# Mutating a minibinder against a bacterial pseudouridine synthase

The target is a bacterial pseudouridine synthase: MARVILFNKPFGVLSQFTDTRSPTERPTLSRYVDVPAVYPAGRLDRDSEGLLVLTDDGRLQARIASPKARTEKVYLAQVEGDPDDDALAPLRRGLELKDGPTRPAVARLIEPPALWERDPPVRFRKSVPDRWVEVTITEGRNRQVRRMCAAIGFPVLRLVRWRVGDWTLEGLAPGAWRDA

The starting minibinder is: MKTKKEKFAAIFKKIKEYLEDASNEFYDIYAALLTEEEENKLLESIKEYFKSKGLDFDEFYKSLN

The predicted pose of the binder on its target:
């Protein structure tokens, strides 16, 4: 049977088990996940948090990582600024990035989610508002949600992948993992 | 001589010395831009960031040639 691990990746942790870029050691999955012979299915950026799926099943890995499979990925994004609902319309329609147009997405303003504190804390700018947006995409190009939000004038301060397919972070603390 | 892309990479590396979140934010903006005019506007914002840290952006940028 395939093994499927749900891991809540903290900020600053690489989505890999080894890091060959000495001399500054960056935290890797090996610090948190002591399960042999699994590997990431759909990576998260070092400066992103949230759900990272690990598996020993190459077909599952491909399904999660390949845009062809259209696996839904839900992100919670804290953005700088004060977008209203109409400001999110380009995210929904699709917008042009350097590597081509994005697919239509779901995007909505949300109330600040009940999340753990990020370590290190998100930078605070007293005079600048921030808002939370939920973004659902079915692809995963390099830093895609970050680039999408920046393109509409609201750069991301914090990004958490909340859901991959039917799996969510509910009940899973940062740095913890469980079998799916 | 560095390309403009390489100059931006050096800029982000320098900003990271002060605050990683600031470097990442500027990078995400840069990565979303489509035109040279937009890039020039970003350089003005970066210049203001350098000024806020007591750095001379024009001197730094010239040194990348």
């Amino acid at each position: 049977m395939a093994r499927v691990i749900l891991f809540n990746k903290p900020f600053g942790v690489l989505s890999q088990f080894t890091d060959t870029r000495s001399p500054t050691e960056r935290p890797t999955l090996s610090r948190y996940v002591d399960v042999p012979a699994v590997y990431p299915a759909g990576r998260l950026d070092r400066d992103s948090e949230g759900l990272l799926v690990l598996t020993d099943d190459g077909r599952l890995q491909a399904r999660i990582a390949s845009p062809k499979a259209r696996t839904e990925k839900v992100y919670l994004a804290q953005v700088e600024g004060d977008p209203d609902d109409d400001a999110l319309a380009p995210l929904r329609r699709g917008l042009e990035l350097k590597d081509g147009p994005t697919r239509p997405a779901v995007a909505r303003l949300i109330e600040p989610p009940a999340l753990w504190e990020r370590d290190p804390p998100v930078r605070f700018r007293k005079s600048v508002p921030d808002r939370w947006v939920e973004v659902t995409i079915t692809e995963g190009r390099n830093r895609q949600v970050r680039r999408m939000c920046a393109a509409i004038g609201f750069p991301v301060l914090r990004l958490v992948r909340w859901r991959v397919g039917d799996w969510t972070l509910e009940g899973l603390a940062p740095g913890a993992w469980r079998d799916a | 001589m560095k390309t403009k892309k390489e100059k931006f990479a050096a800029i982000f590396k320098k900003i990271k010395e002060y605050l990683e979140d600031a470097s990442n934010e500027f990078y995400d903006i840069y990565a979303a831009l489509l035109t040279e005019e937009e890039e020039n506007k970003l350089l003005e914002s970066i210049k203001e960031y350098f000024k806020s840290k007591g750095l001379d952006f024009d001197e730094f940028y010239k040194s990348l040639n």

All structures and effects on binding described here come from computational prediction, not from experiments.

## Step 1: Leu33 to Tyr

Mutating binder Leu33 to Tyr is expected to reduce affinity. The leucine sits in a loop and only grazes target Lys98. With tyrosine, the binder cannot be placed reliably on the target, perhaps because the loop accommodates a bulky ring poorly.

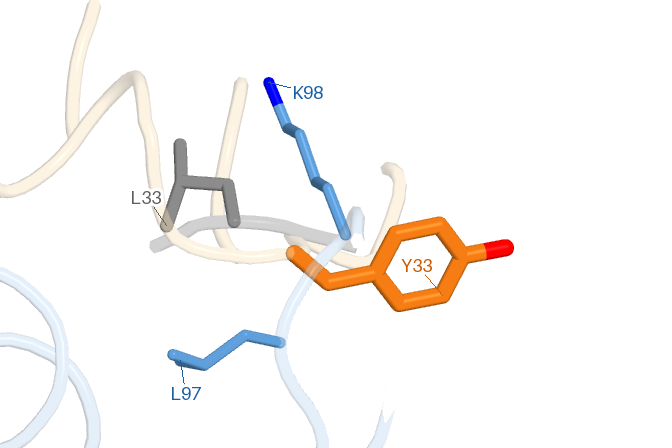
Leu33 to Tyr, overlaid on the earlier pose, with the old side chain gray, the new one orange and target Leu97 and Lys98 blue. Here and below, any dashes link polar atoms that lie close in one sampled model; the text counts only contacts that most of the models share.

## Step 2: Leu34 to Lys

With Leu34 to Lys, the design is predicted to bind much more weakly. This loop leucine rests against target Glu96, Leu97 and Lys98. The variant has no dependable pose; lysine plausibly sacrifices hydrophobic packing while bringing a positive charge near Lys98.

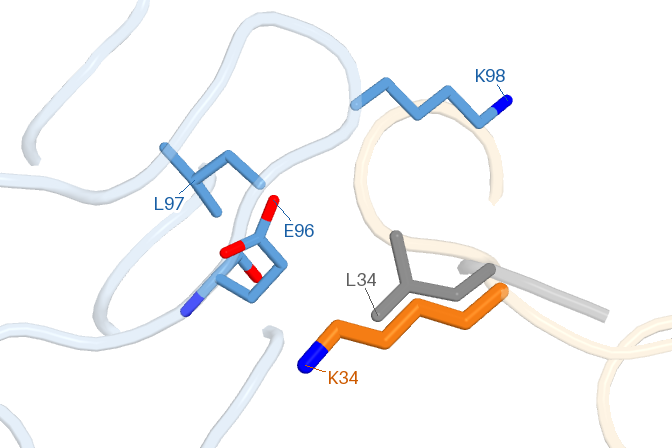
Leu34 to Lys, overlaid on the earlier pose beside target Glu96, Leu97 and Lys98.

## Step 3: Asn24 to Ile

The Asn24 to Ile variant is expected to be a far weaker binder. Asn24, in helix 2, hydrogen bonds to target Asp47. An isoleucine side chain cannot make that bond, which may be why no clear binding arrangement emerges.

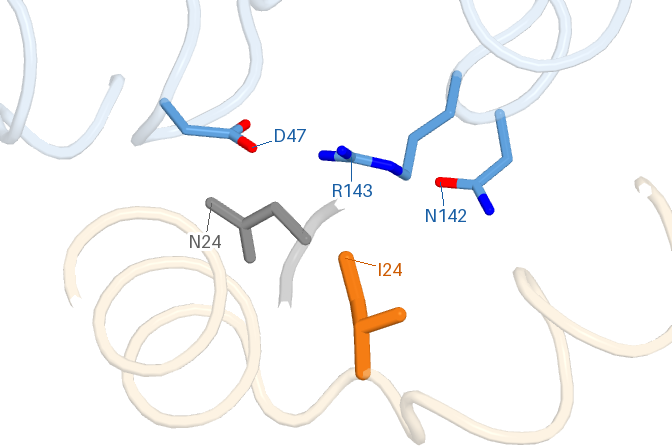
Asn24 to Ile, overlaid on the earlier pose near target Asp47, Asn142 and Arg143.

## Step 4: Leu33 to Ser

Changing Leu33 to Ser is expected to enhance affinity greatly, and this variant becomes the current lead. Serine, like leucine, only brushes target Lys98, so direct contacts do not explain the gain. Taken with the tyrosine result, it suggests that this loop position prefers a small, polar residue.

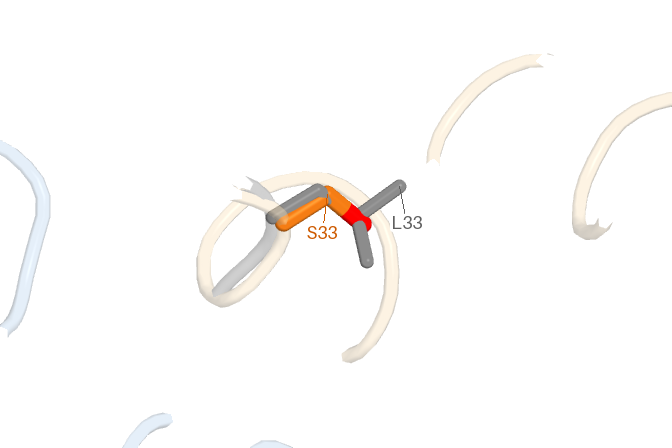
Leu33 to Ser, with no target residue near enough to be drawn.

## Step 5: Asp21 to Gln

With Asp21 to Gln, the design is predicted to bind far more weakly than the current lead. From helix 2, Asp21 forms a salt bridge with target Arg118 and lies against Arg123, hydrogen bonding to its backbone. The longer, neutral glutamine hardly engages either arginine, and a new salt bridge between binder Glu39 and target Lys98 apparently cannot compensate.

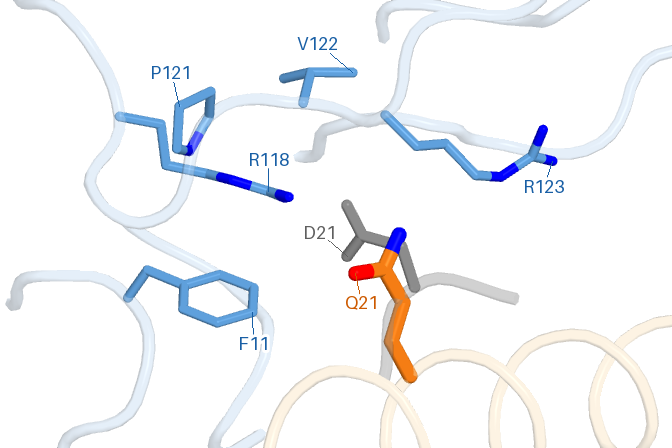
Asp21 to Gln, with target Phe11, Arg118 and Arg123.

## Step 6: Tyr30 to Arg

Tyr30 to Arg is expected to reduce affinity sharply. Tyr30, in helix 2, shares a backbone hydrogen bond with target Lys98. The variant's placement is uncertain, but repulsion between arginine and that lysine is one possible cause.

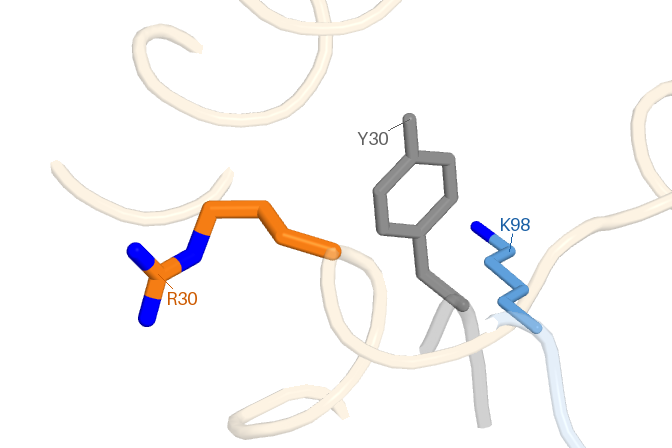
Tyr30 to Arg, overlaid on the earlier pose beside target Lys98.

## Step 7: Glu25 to Tyr

The Glu25 to Tyr variant is expected to be a much stronger binder and becomes the current lead, retaining Ser33. In helix 2, Glu25 pairs with target Arg123 and touches Pro155, but sits near the like charge of Glu80. Tyrosine gives up the salt bridge, hydrogen bonds to Glu80 and nestles against Glu80, Phe124, Pro155 and Leu157.

Binder Leu19, Ala22 and Phe26 also gain contact with target Phe124. The benefit probably combines relief of charge repulsion with a broader hydrophobic patch.

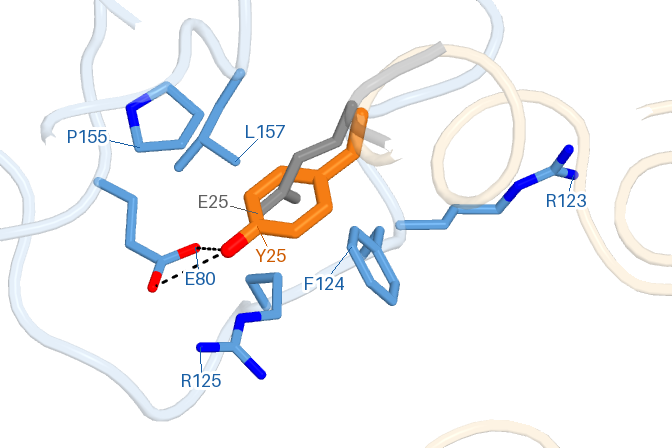
Glu25 to Tyr, among target Glu80, Arg123, Phe124, Pro155 and Leu157.

## Step 8: Asp28 to Tyr

Mutating Asp28 to Tyr is expected to reduce affinity severely. This helix 2 aspartate forms salt bridges with target Arg143 and Arg146. The tyrosine variant finds no convincing pose, consistent with those arginines needing a compact, negative partner.

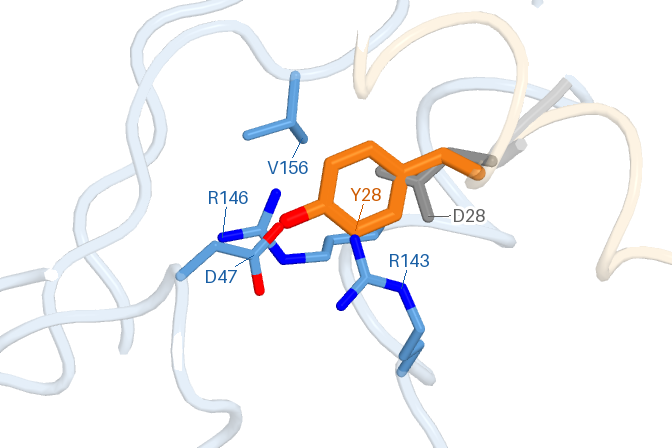
Asp28 to Tyr, overlaid on the earlier pose near target Asp47, Arg143, Arg146 and Val156.

## Step 9: Ala32 to Leu

A design carrying Ala32 to Leu is predicted to bind much more weakly. Either side chain, at the end of helix 2, meets Arg147, Ala150 and Ala151 on a target helix. With leucine, however, binder Tyr30 loses its hydrogen bond to target Lys98, and binder Leu34 leaves target Glu96 and Leu97. The extra bulk seems to displace its neighbours.

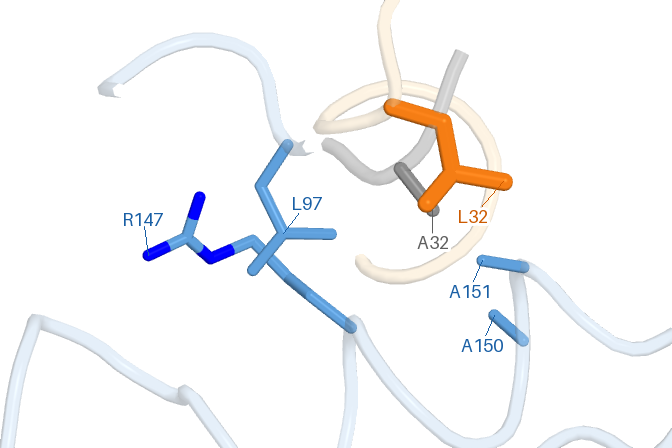
Ala32 to Leu, with target Leu97, Arg147, Ala150 and Ala151.

## Step 10: Ala31 to Gln

Ala31 to Gln is expected to give a far weaker binder. Glutamine preserves this helix 2 position's contact with target Arg147, but binder Leu19 separates from target Arg123 and Phe124. Binder Lys14 and Glu17 newly reach target Asp119 and Pro120, respectively, suggesting that the longer side chain shifts the binder unfavorably.

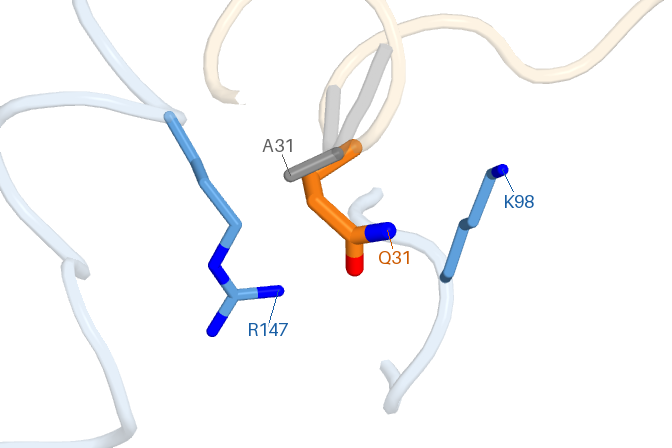
Ala31 to Gln, beside target Lys98 and Arg147.

## Step 11: Asp21 to Asn

Changing Asp21 to Asn is expected to reduce affinity greatly. The salt bridge to target Arg118 and the hydrogen bond to the Arg123 backbone give way to glancing contacts with Phe11 and Arg118. Asparagine is about the size of aspartate, so this result and the glutamine one point to the charge as what matters.

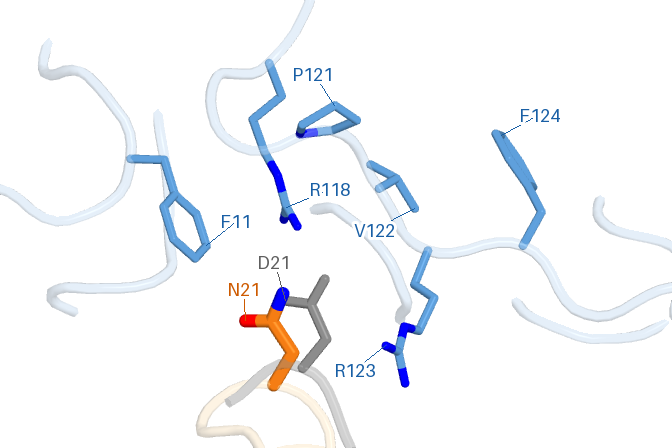
Asp21 to Asn, with target Phe11, Arg118, Arg123 and Phe124.

## Step 12: Ala31 to Met

The Ala31 to Met variant is predicted to bind far more weakly. Methionine keeps alanine's contact with target Arg147 and adds Lys98, with which binder Tyr30, Ser33 and Glu39 also gain interactions. Yet binder Leu19 again loses target Arg123 and Phe124. A larger residue here, polar or not, appears to unseat the other end of the interface.

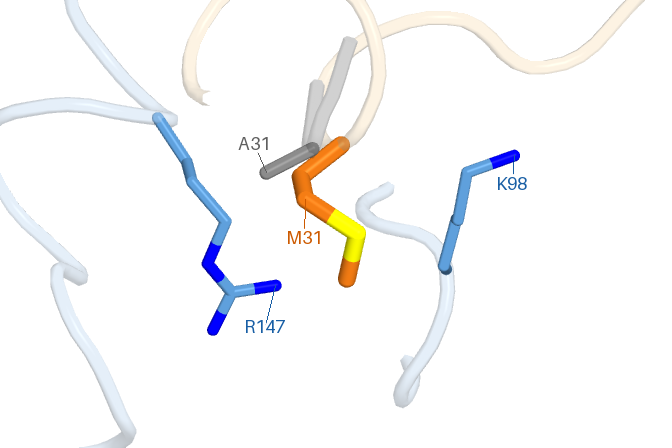
Ala31 to Met, beside target Lys98 and Arg147.

## Step 13: Leu19 to Tyr

Leu19 to Tyr is expected to leave affinity about the same, so the current lead keeps leucine. This loop residue lies against target Arg123 and Phe124, whereas tyrosine retains only Phe124. Binder Asp21 also loses its bond to the Arg123 backbone. The aromatic ring may pack well enough to offset these losses.

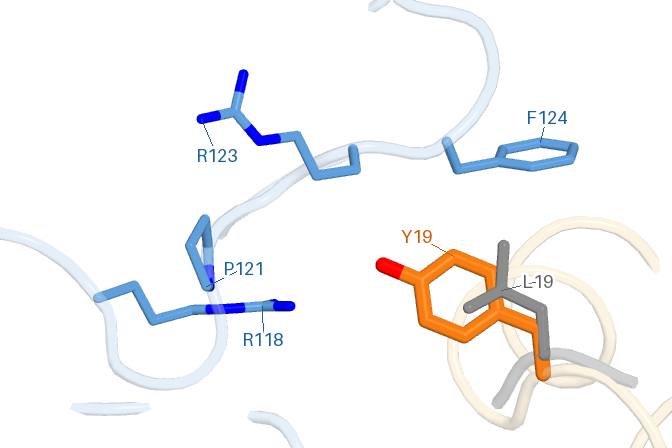
Leu19 to Tyr, near target Arg118, Pro121, Arg123 and Phe124.

## Step 14: Ala32 to Asp

With Ala32 to Asp, the design is expected to be a much weaker binder. Aspartate gains a salt bridge to target Arg147, contact with Leu97 and a hydrogen bond to the Lys98 backbone. However, it abandons Ala150 and Ala151 and approaches the target's negative Asp99, while binder Leu19 and Asp21 lose interactions with target Arg123. Like leucine, it may be too large for this spot.

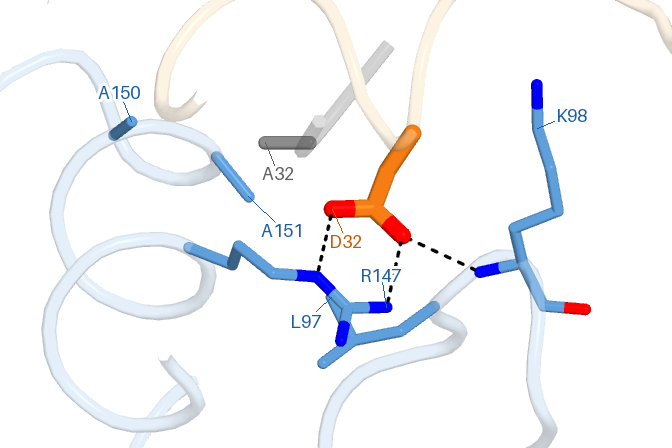
Ala32 to Asp, with target Leu97, Lys98, Arg147, Ala150 and Ala151.

## Step 15: Tyr49 to Phe

Mutating Tyr49 to Phe is expected to reduce affinity sharply. Tyr49 reaches from helix 3 to target Phe124, while phenylalanine makes no consistent target contact. Binder Leu19 also loses its packing as Tyr18 and Asp21 settle against target Arg123. The hydroxyl may help position this region, though the contacts do not show how.

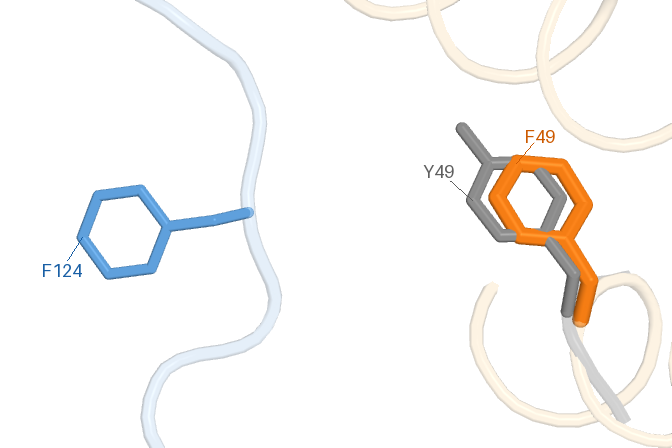
Tyr49 to Phe, beside target Phe124.

## Step 16: Glu20 to Leu

The Glu20 to Leu variant is predicted to bind about as tightly as the current lead, which stays unchanged. Glu20, at the start of helix 2, touches target Phe11 and forms a salt bridge with Arg46. Leucine keeps only the Phe11 contact, suggesting that the salt bridge contributes little overall.

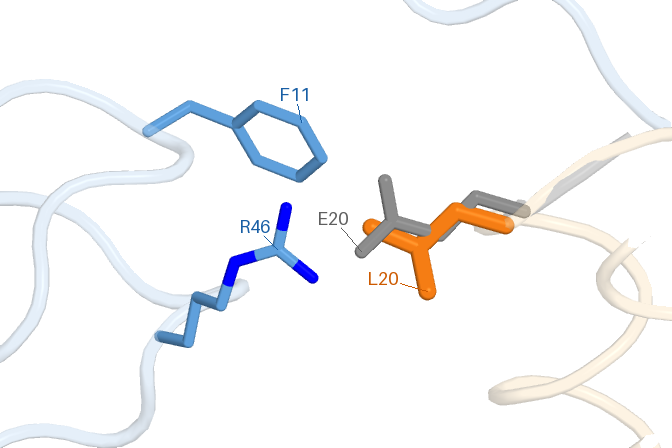
Glu20 to Leu, with target Phe11 and Arg46.

## What this target wants from a binder

The best design combines Leu33 to Ser with Glu25 to Tyr and is predicted to bind far more tightly than the start, with a confidently modelled interface.

Its sequence is: MKTKKEKFAAIFKKIKEYLEDASNYFYDIYAASLTEEEENKLLESIKEYFKSKGLDFDEFYKSLN

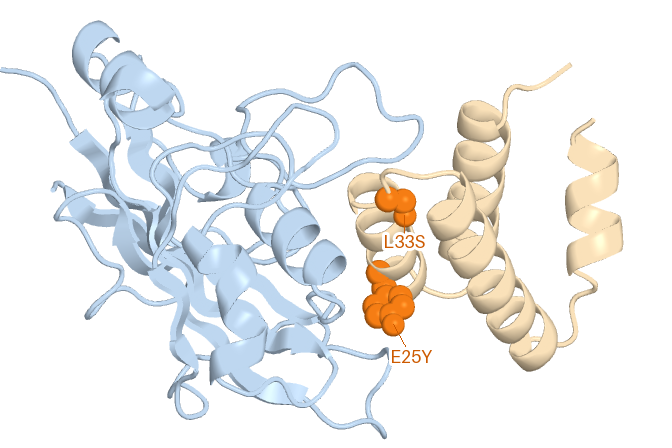
The final complex, with the target pale blue, the binder pale orange and side chains that differ from the start as orange spheres.

The predictions favor an interface carried by binder helix 2. Asp21 and Asp28 supply negative charge to target arginines, Asn24 hydrogen bonds to target Asp47, and Tyr25 bonds to target Glu80 while covering Phe124, Pro155 and Leu157. Beyond that helix, the binder does best with a small Ser33, a hydrophobic Leu34 and Tyr49 with its hydroxyl. Positions 19 and 20 are more forgiving, accepting tyrosine and leucine, respectively.

The predictions disfavor neutralizing either aspartate, placing positive charge at binder positions 30 or 34 near target Lys98, and enlarging Ala31 or Ala32, where a bigger side chain can add local contacts yet cost others across the interface.